The starting design is a 75-residue minibinder that lays its first strand alongside a strand of its target, a bacterial BrnT family toxin.

Target sequence: MNGSRQLHFEWDAGKALSNVHKHGVAFTLAASVFRDPRIQTMFDEDHSNGEERWIASGLAANGMLLVVVYTWTEVDPINVNVRIISARKATAAEEDAYEDSL

Starting design: RAERALRVAGEIVEDPQGEPEFYVTRVIVDENISAEGVRVLRAFYDEFEATAEPDQAPLLDEVRATLERLEARFQ

Co-folded model of the target and the binder:
Amino acid sequence: MNGSRQLHFEWDAGKALSNVHKHGVAFTLAASVFRDPRIQTMFDEDHSNGEERWIASGLAANGMLLVVVYTWTEVDPINVNVRIISARKATAAEEDAYEDSL
Amino acid sequence: RAERALRVAGEIVEDPQGEPEFYVTRVIVDENISAEGVRVLRAFYDEFEATAEPDQAPLLDEVRATLERLEARFQ
């Protein structure tokens, strides 16, 4: 794709804190998944109500495969708001699926 | 109403060694924030103060002023 988009991340700070307590994953690390050129995304129809809700699998900056739930809002042709909702480590099955798609 | 009471916004940037870092650009506080939410804001502020770049001083000052006002409400 020509033309790169700029991603502007946001999140609820309380949710970010609880995510570290529950899953051991900081949302700042989860945001780095969007730098993985092999990121795999899936639209979450069940939770998309007025906003596009997505699930991404990708390698974070530390090399860990994460599963990130987020919303995707195109503000204009270049700028996208990404709101991170939750993030966790991928399961072994999810790692296998990611490796198979390479 | 209680959800999204404290929102953080920013961008992923790279430090000089190529490691991704989160650069905070905006902090949004709903004045209906709970006492628990104020404790979260305090934790966020303390980390932000420790890591902020010099050009983020105005944002840091704004967050501090808001935090102190909200803490006084729950005294």
């Amino acid at each position: 794709m020509n033309g790169s988009r700029q991603l502007h991340f946001e999140w609820d700070a309380g949710k970010a804190l609880s995510n570290v307590h529950k899953h051991g994953v900081a949302f700042t690390l989860a945001a780095s998944v969007f730098r993985d050129p092999r990121i795999q995304t899936m639209f979450d129809e069940d939770h998309s109500n007025g906003e596009e809700r997505w699930i991404a699998s990708g390698l974070a900056a530390n090399g860990m495969l994460l599963v990130v739930v987020y919303t995707w809002t195109e503000v204009d042709p270049i700028n996208v708001n990404v709101r991170i909702i939750s993030a966790r480590k991928a399961t072994a099955a999810e790692e296998d699926a990611y490796e198979d798609s390479l | 109403r209680a959800e999204r009471a404290l929102r953080v916004a920013g961008e992923i940037v790279e430090d000089p060694q190529g490691e991704p870092e989160f650069y905070v650009t905006r902090v949004i506080v709903d004045e209906n924030i709970s006492a628990e939410g104020v404790r979260v804001l305090r934790a966020f502020y303390d980390e932000f103060e420790a890591t902020a770049e010099p050009d983020q001083a105005p944002l840091l000052d704004e967050v501090r002023a808001t935090l102190e006002r909200l803490e006084a409400r729950f005294q």

All structures and binding changes described here come from computational prediction rather than measurement.

The binder's Leu6, Val8 and Gly10 make backbone hydrogen bonds with target Ala13, Trp11 and Phe9, respectively. Beside this pairing, binder Ile12 and Phe22 cover a largely hydrophobic patch around target Phe9, while Val40, on a binder helix, rests against target Ala13 and Gly14. Binder Arg7 and Glu14 add salt bridges to target Glu10 and Arg35. Each variant is built on and compared with the best design so far, called the reference.

With p.Ala9Phe and p.Val29Ile, predicted affinity improves greatly over the starting design. Binder residue 9 still lies against target Glu10, now offering a broad ring, and binder Ala43 gains contact with target Leu17. Residue 29, in the second strand, has no steady target contact and may act through the fold. Neither change can be credited alone, and both enter the reference.

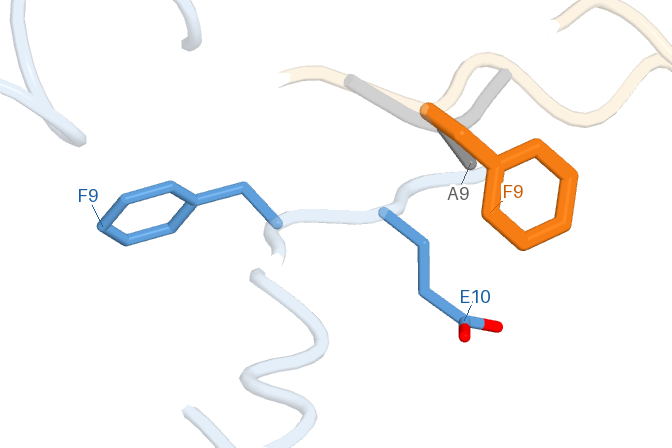
Binder change p.Ala9Phe beside target Phe9 and Glu10, with the old side chain gray, the new one orange and target residues blue. Only one of the repeated predictions is pictured each time, with dashes for its possible hydrogen bonds; some don't hold up in repeat predictions, and the text doesn't count them.

Engineered into the reference, p.Gly10Ser and p.Val40Ala sharply loosen predicted binding. No reliable pose emerges. Serine may crowd the strand pairing at target Phe9, while alanine offers less surface to target Ala13 and Gly14.

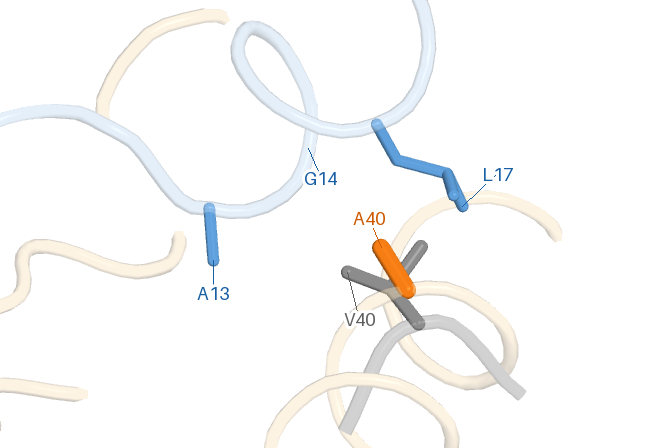
Binder change p.Val40Ala near target Ala13, Gly14 and Leu17.

Predicted binding, given p.Arg7Met and p.Val8Lys, drops steeply, and the binder cannot be placed with confidence. Methionine cannot keep the salt bridge to target Glu10, and lysine brings a charge where valine met target Trp11. Either could be responsible.

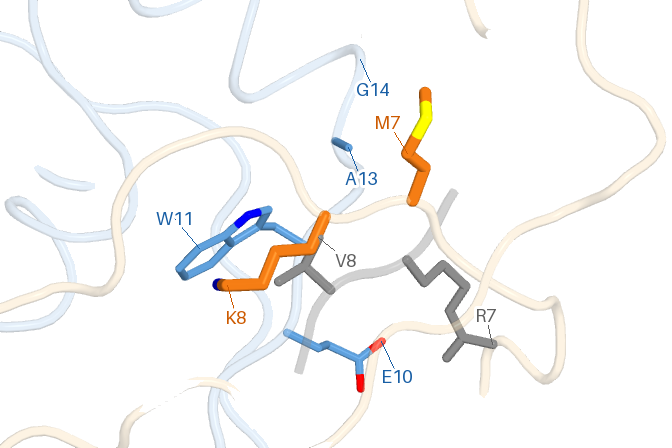
Changes p.Val8Lys and p.Arg7Met, laid onto the reference pose, with target Glu10, Trp11, Ala13 and Gly14.

For p.Glu11Leu with p.Phe22Thr, computed affinity is greatly diminished. The pose is uncertain, but leucine cannot supply glutamate's hydrogen bond to target His8. Threonine is also probably too small to replace a ring spanning target Phe9, Trp11, Thr28 and Ala31.

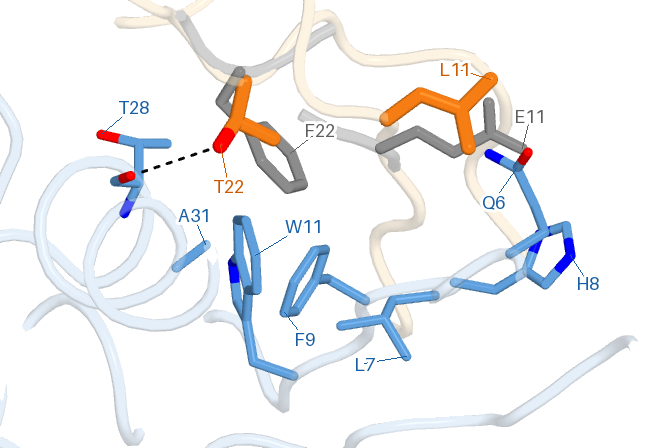
Changes p.Phe22Thr and p.Glu11Leu with target His8, Phe9, Trp11 and Thr28.

Introducing p.Ile12Trp and p.Val13Asp weakens modelled binding severely. Isoleucine touches target Phe9, Ala31, Ser32 and Arg35, whereas tryptophan keeps only Phe9 and Arg35, suggesting a poor fit for the larger ring. Aspartate loses valine's marginal contact with target Arg35 and forms no steady salt bridge in return.

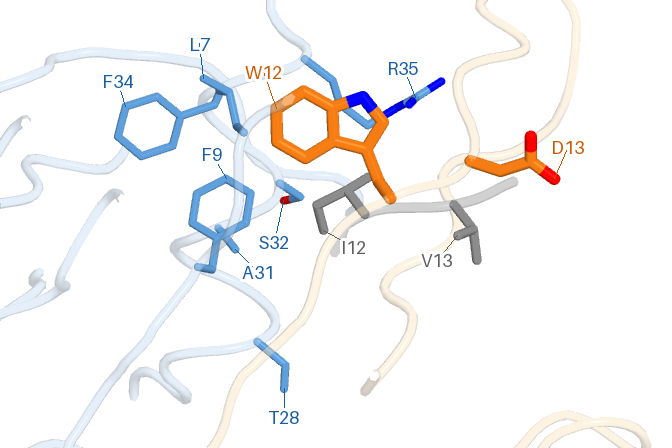
Changes p.Ile12Trp and p.Val13Asp with target Phe9, Ala31, Ser32 and Arg35.

Expected binding, given p.Glu11Gln and p.Phe22Met, stays about level. Glutamine keeps the hydrogen bond to target His8, so the charge appears dispensable. Methionine holds target Phe9 and Trp11 but releases Thr28 and Ala31, while binder Ile12 trades target Ser32 and Arg35 for Trp11 and Thr28, perhaps compensating. Neither change is carried forward.

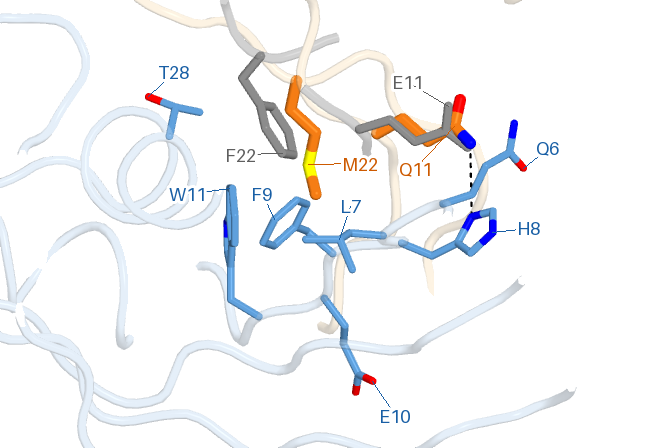
Changes p.Phe22Met and p.Glu11Gln with target His8, Phe9, Trp11 and Thr28.

With p.Ala5Arg and p.Val40Thr, predicted affinity is roughly retained. Binder loop residue 5 only grazes target Asp12 in either form. Threonine, shaped much like valine, keeps target Ala13 although it loses Gly14. The reference stands.

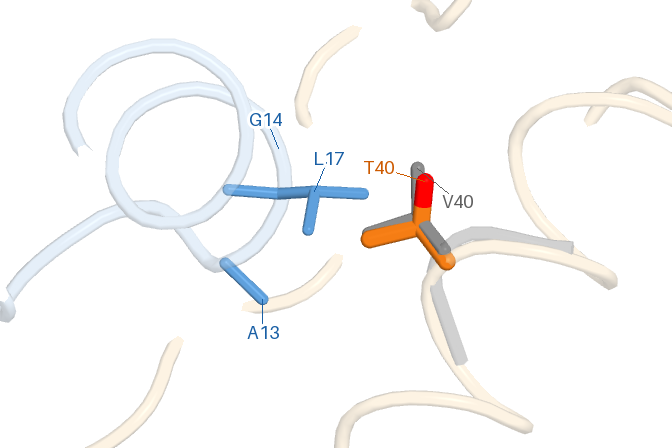
Change p.Val40Thr near target Ala13, Gly14 and Leu17.

Built into the reference, p.Glu11Arg and p.Val40Arg greatly loosen computed binding, leaving no dependable pose. Long, positively charged side chains may suit neither the hydrogen bond to target His8 nor the close approach to target Ala13 and Gly14.

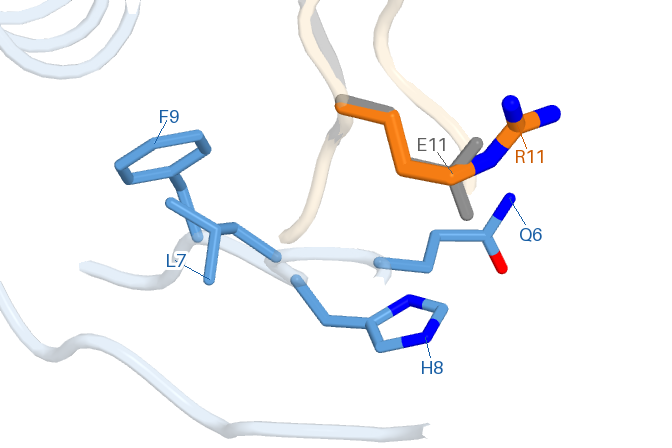
Change p.Glu11Arg beside target Gln6, Leu7, His8 and Phe9.

Modelled binding falls steeply with p.Leu6Phe and p.Phe9Met. Both binder positions keep their partners, target Ala13 and Glu10, but binder Val40 moves from target Ala13 and Gly14 to Leu17, which binder Ala43 no longer touches. The bulkier residue 6 may displace the binder helix, though losing the ring at position 9 could also matter.

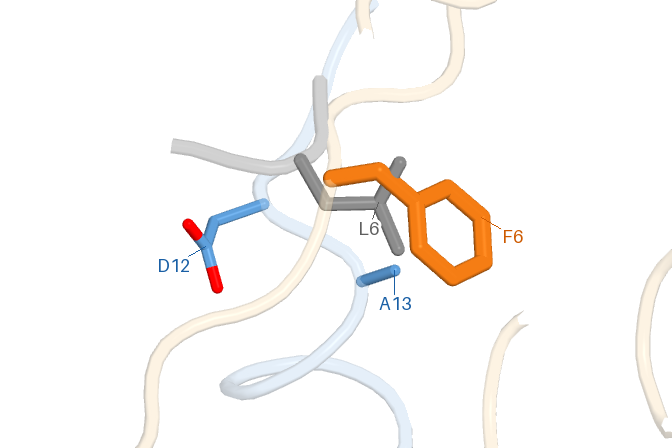
Change p.Leu6Phe beside target Asp12 and Ala13.

For p.Phe22Val with p.Val40Ile, expected affinity is far below that of the reference. Isoleucine preserves the contacts at binder position 40, whereas valine at 22 no longer reaches target Phe9 or Ala31. Poorer coverage of the hydrophobic patch is the likelier cause.

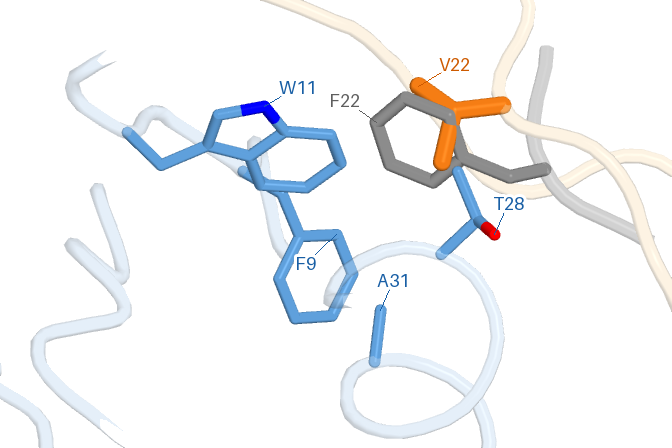
Change p.Phe22Val with target Phe9, Trp11, Thr28 and Ala31.

Placed in the reference, p.Phe22Ile and p.Val40Tyr weaken predicted binding greatly. Isoleucine also misses target Phe9 and Ala31, and tyrosine exchanges target Ala13 for Leu17. Binder Val8 loses its packing against target Trp11, and new backbone hydrogen bonds to target Asp12 apparently cannot offset these losses.

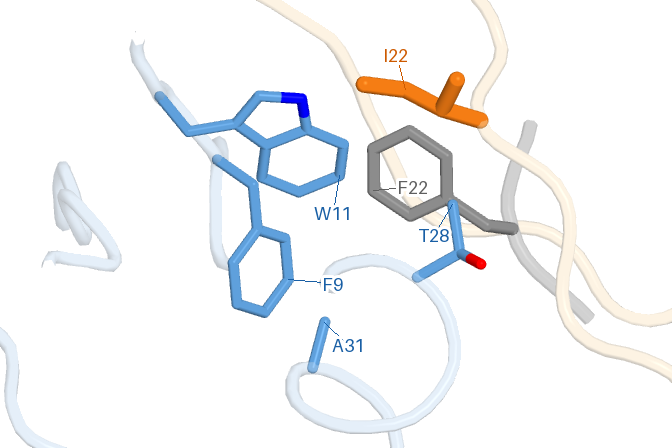
Change p.Phe22Ile with target Phe9, Trp11, Thr28 and Ala31.

Computed binding, given p.Val8Trp and p.Glu11His, drops sharply. With no trustworthy pose, explanations are tentative: tryptophan may be too large for valine's place against target Trp11, and histidine may not reproduce the bond to target His8.

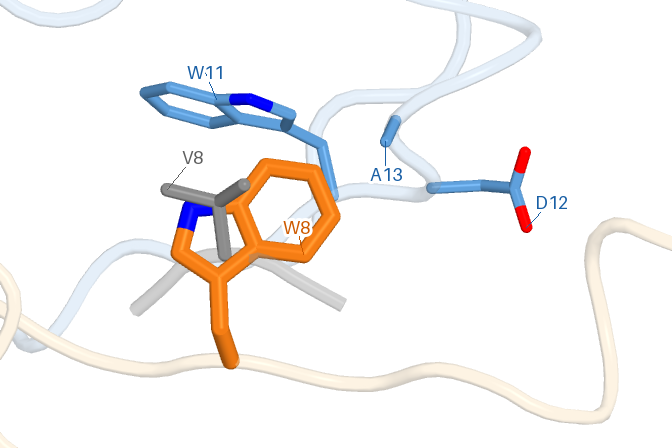
Change p.Val8Trp beside target Trp11, Asp12 and Ala13.

With p.Phe9Arg and p.Val13Tyr, predicted affinity is much diminished. Arginine stays against target Glu10 and even adds a salt bridge, but tyrosine finds no steady partner and binder Ala43 leaves target Leu17. Charge pairing carries a cost in shed water, and here it may be worth less than aromatic packing.

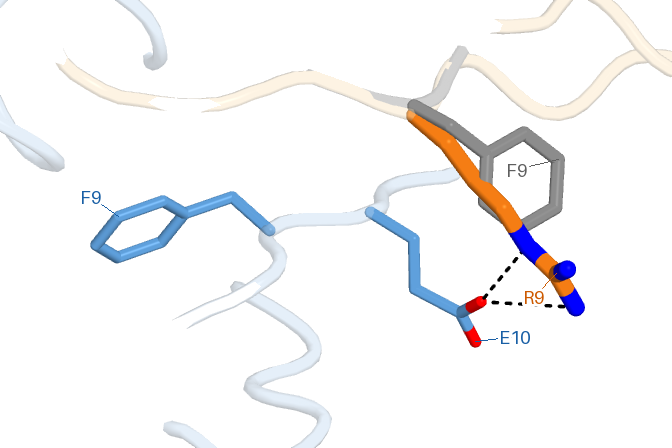
Binder change p.Phe9Arg beside target Phe9 and Glu10.

Introducing p.Gly10Phe and p.Val40Ile loosens modelled binding severely, and the binder's placement becomes uncertain. Since isoleucine at 40 keeps its contacts in an earlier variant, suspicion falls on binder position 10, where the pairing with target Phe9 may leave no room for a side chain.

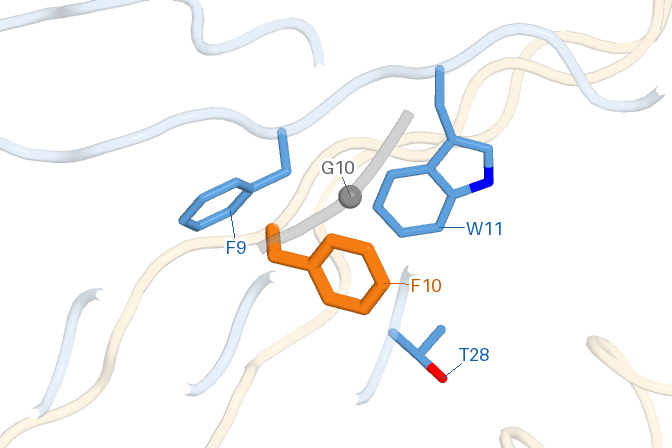
Change p.Gly10Phe with target Phe9, Trp11 and Thr28.

Predicted binding, given p.Arg1Ser and p.Arg4Gly, rises. Binder residue 1 has no steady target contact before or after. At position 4, where arginine only brushes target Asp12 in the reference, glycine makes a backbone hydrogen bond to it, perhaps because the loop bends more freely. Both changes join the reference.

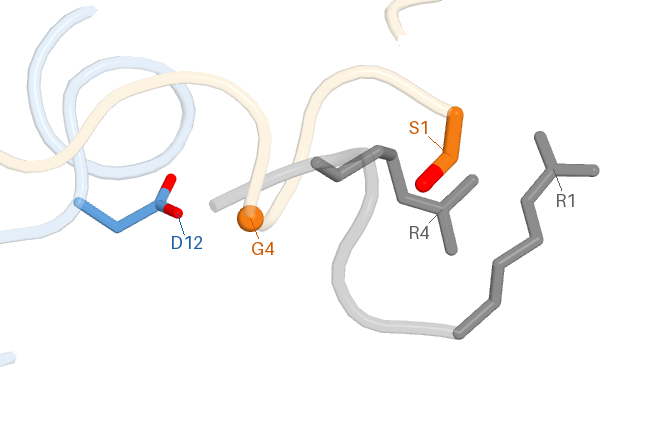
Changes p.Arg4Gly and p.Arg1Ser with target Asp12.

For p.Leu6Ile with p.Phe22Asp, computed affinity is greatly reduced. Isoleucine keeps target Ala13 and adds a backbone hydrogen bond to target Asp12. Aspartate, however, loses target Phe9 and Ala31, and its charge is probably costly to bury against this patch.

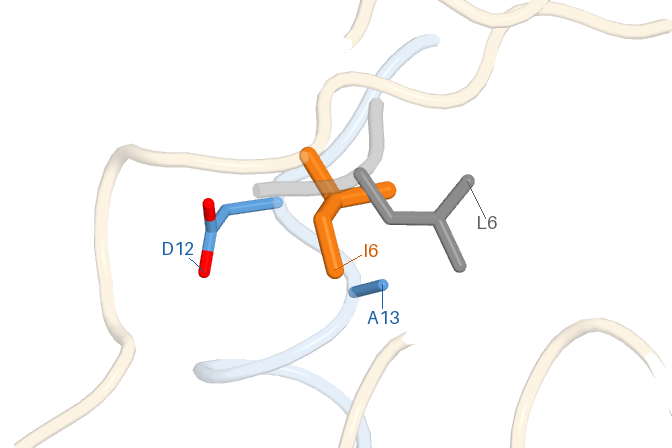
Change p.Leu6Ile beside target Asp12 and Ala13.

Engineered into the reference, p.Leu6Val and p.Glu21Val tighten predicted binding. The contacts do not explain why: binder residue 6 keeps its backbone bond and packing with target Ala13, and residue 21 has no lasting target contact in either form. Valine favors strands and might steady both segments. The pair is carried forward.

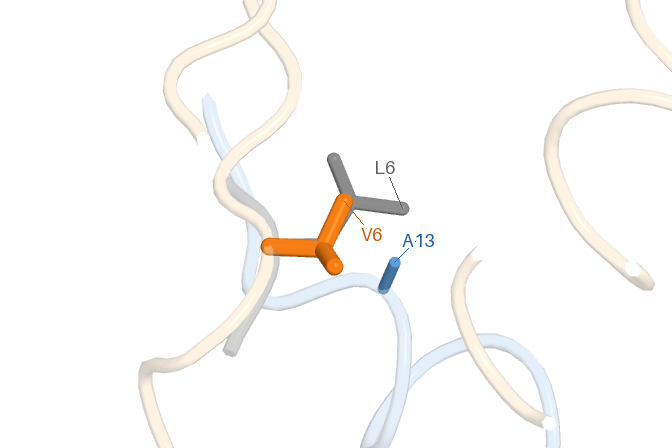
Change p.Leu6Val beside target Ala13.

Expected binding drops with p.Phe9Tyr and p.Val40Lys. Tyrosine keeps the packing against target Glu10 and adds a hydrogen bond, but lysine leaves target Ala13 and Gly14 for Leu17. Binder Val8 and Phe44 now touch target Ala13, suggesting a rearrangement that does not replace valine's fit. Neither change is kept.

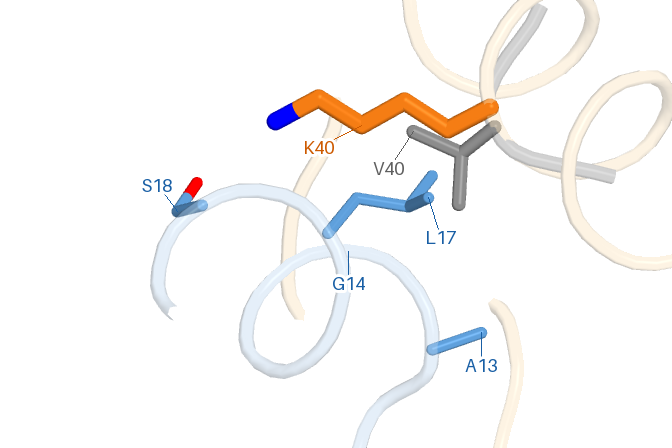
Change p.Val40Lys near target Ala13, Gly14, Leu17 and Ser18.

The best design overall carries p.Arg1Ser, p.Arg4Gly, p.Leu6Val, p.Ala9Phe, p.Glu21Val and p.Val29Ile. Its interface is confidently modelled, and its predicted binding is far better than that of the start.

Final design: SAEGAVRVFGEIVEDPQGEPVFYVTRVIIDENISAEGVRVLRAFYDEFEATAEPDQAPLLDEVRATLERLEARFQ

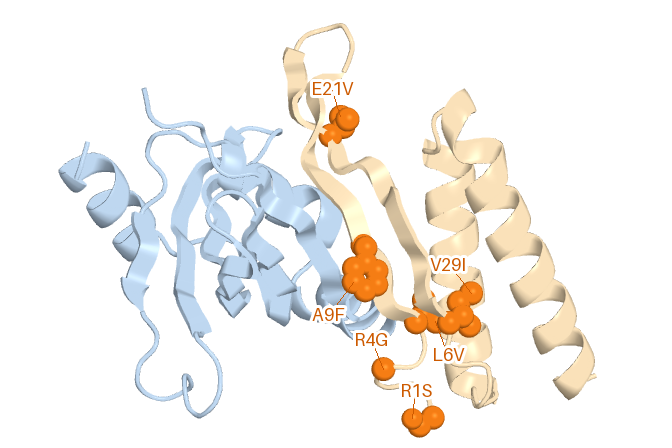
The final complex, with the target pale blue, the binder pale orange and side chains that differ from the start as orange spheres.

For this target, the predictions favor a binder strand whose positions 6, 8 and 10 pair with the backbone of target Ala13, Trp11 and Phe9. They prefer compact valines at 6 and 8, glycine at 10, phenylalanine at 9 against target Glu10, and glutamate or glutamine at 11 for target His8. The hydrophobic patch is best served by binder Ile12 with phenylalanine or methionine at 22, both reaching target Phe9. Binder position 40 suits valine or threonine against target Ala13. A flexible loop near target Asp12 and strand-forming residues at 21 and 29 may also help, while binder Glu14 and Pro20 make contacts whose importance is untested.

Because the changes come in pairs, these individual preferences remain inferences. The predictions argue against a side chain at binder position 10, large rings at 6, 8 or 12, short, branched or charged residues at 22, and bulky or positive ones at 40. An added hydrogen bond or salt bridge does not appear to repay lost packing.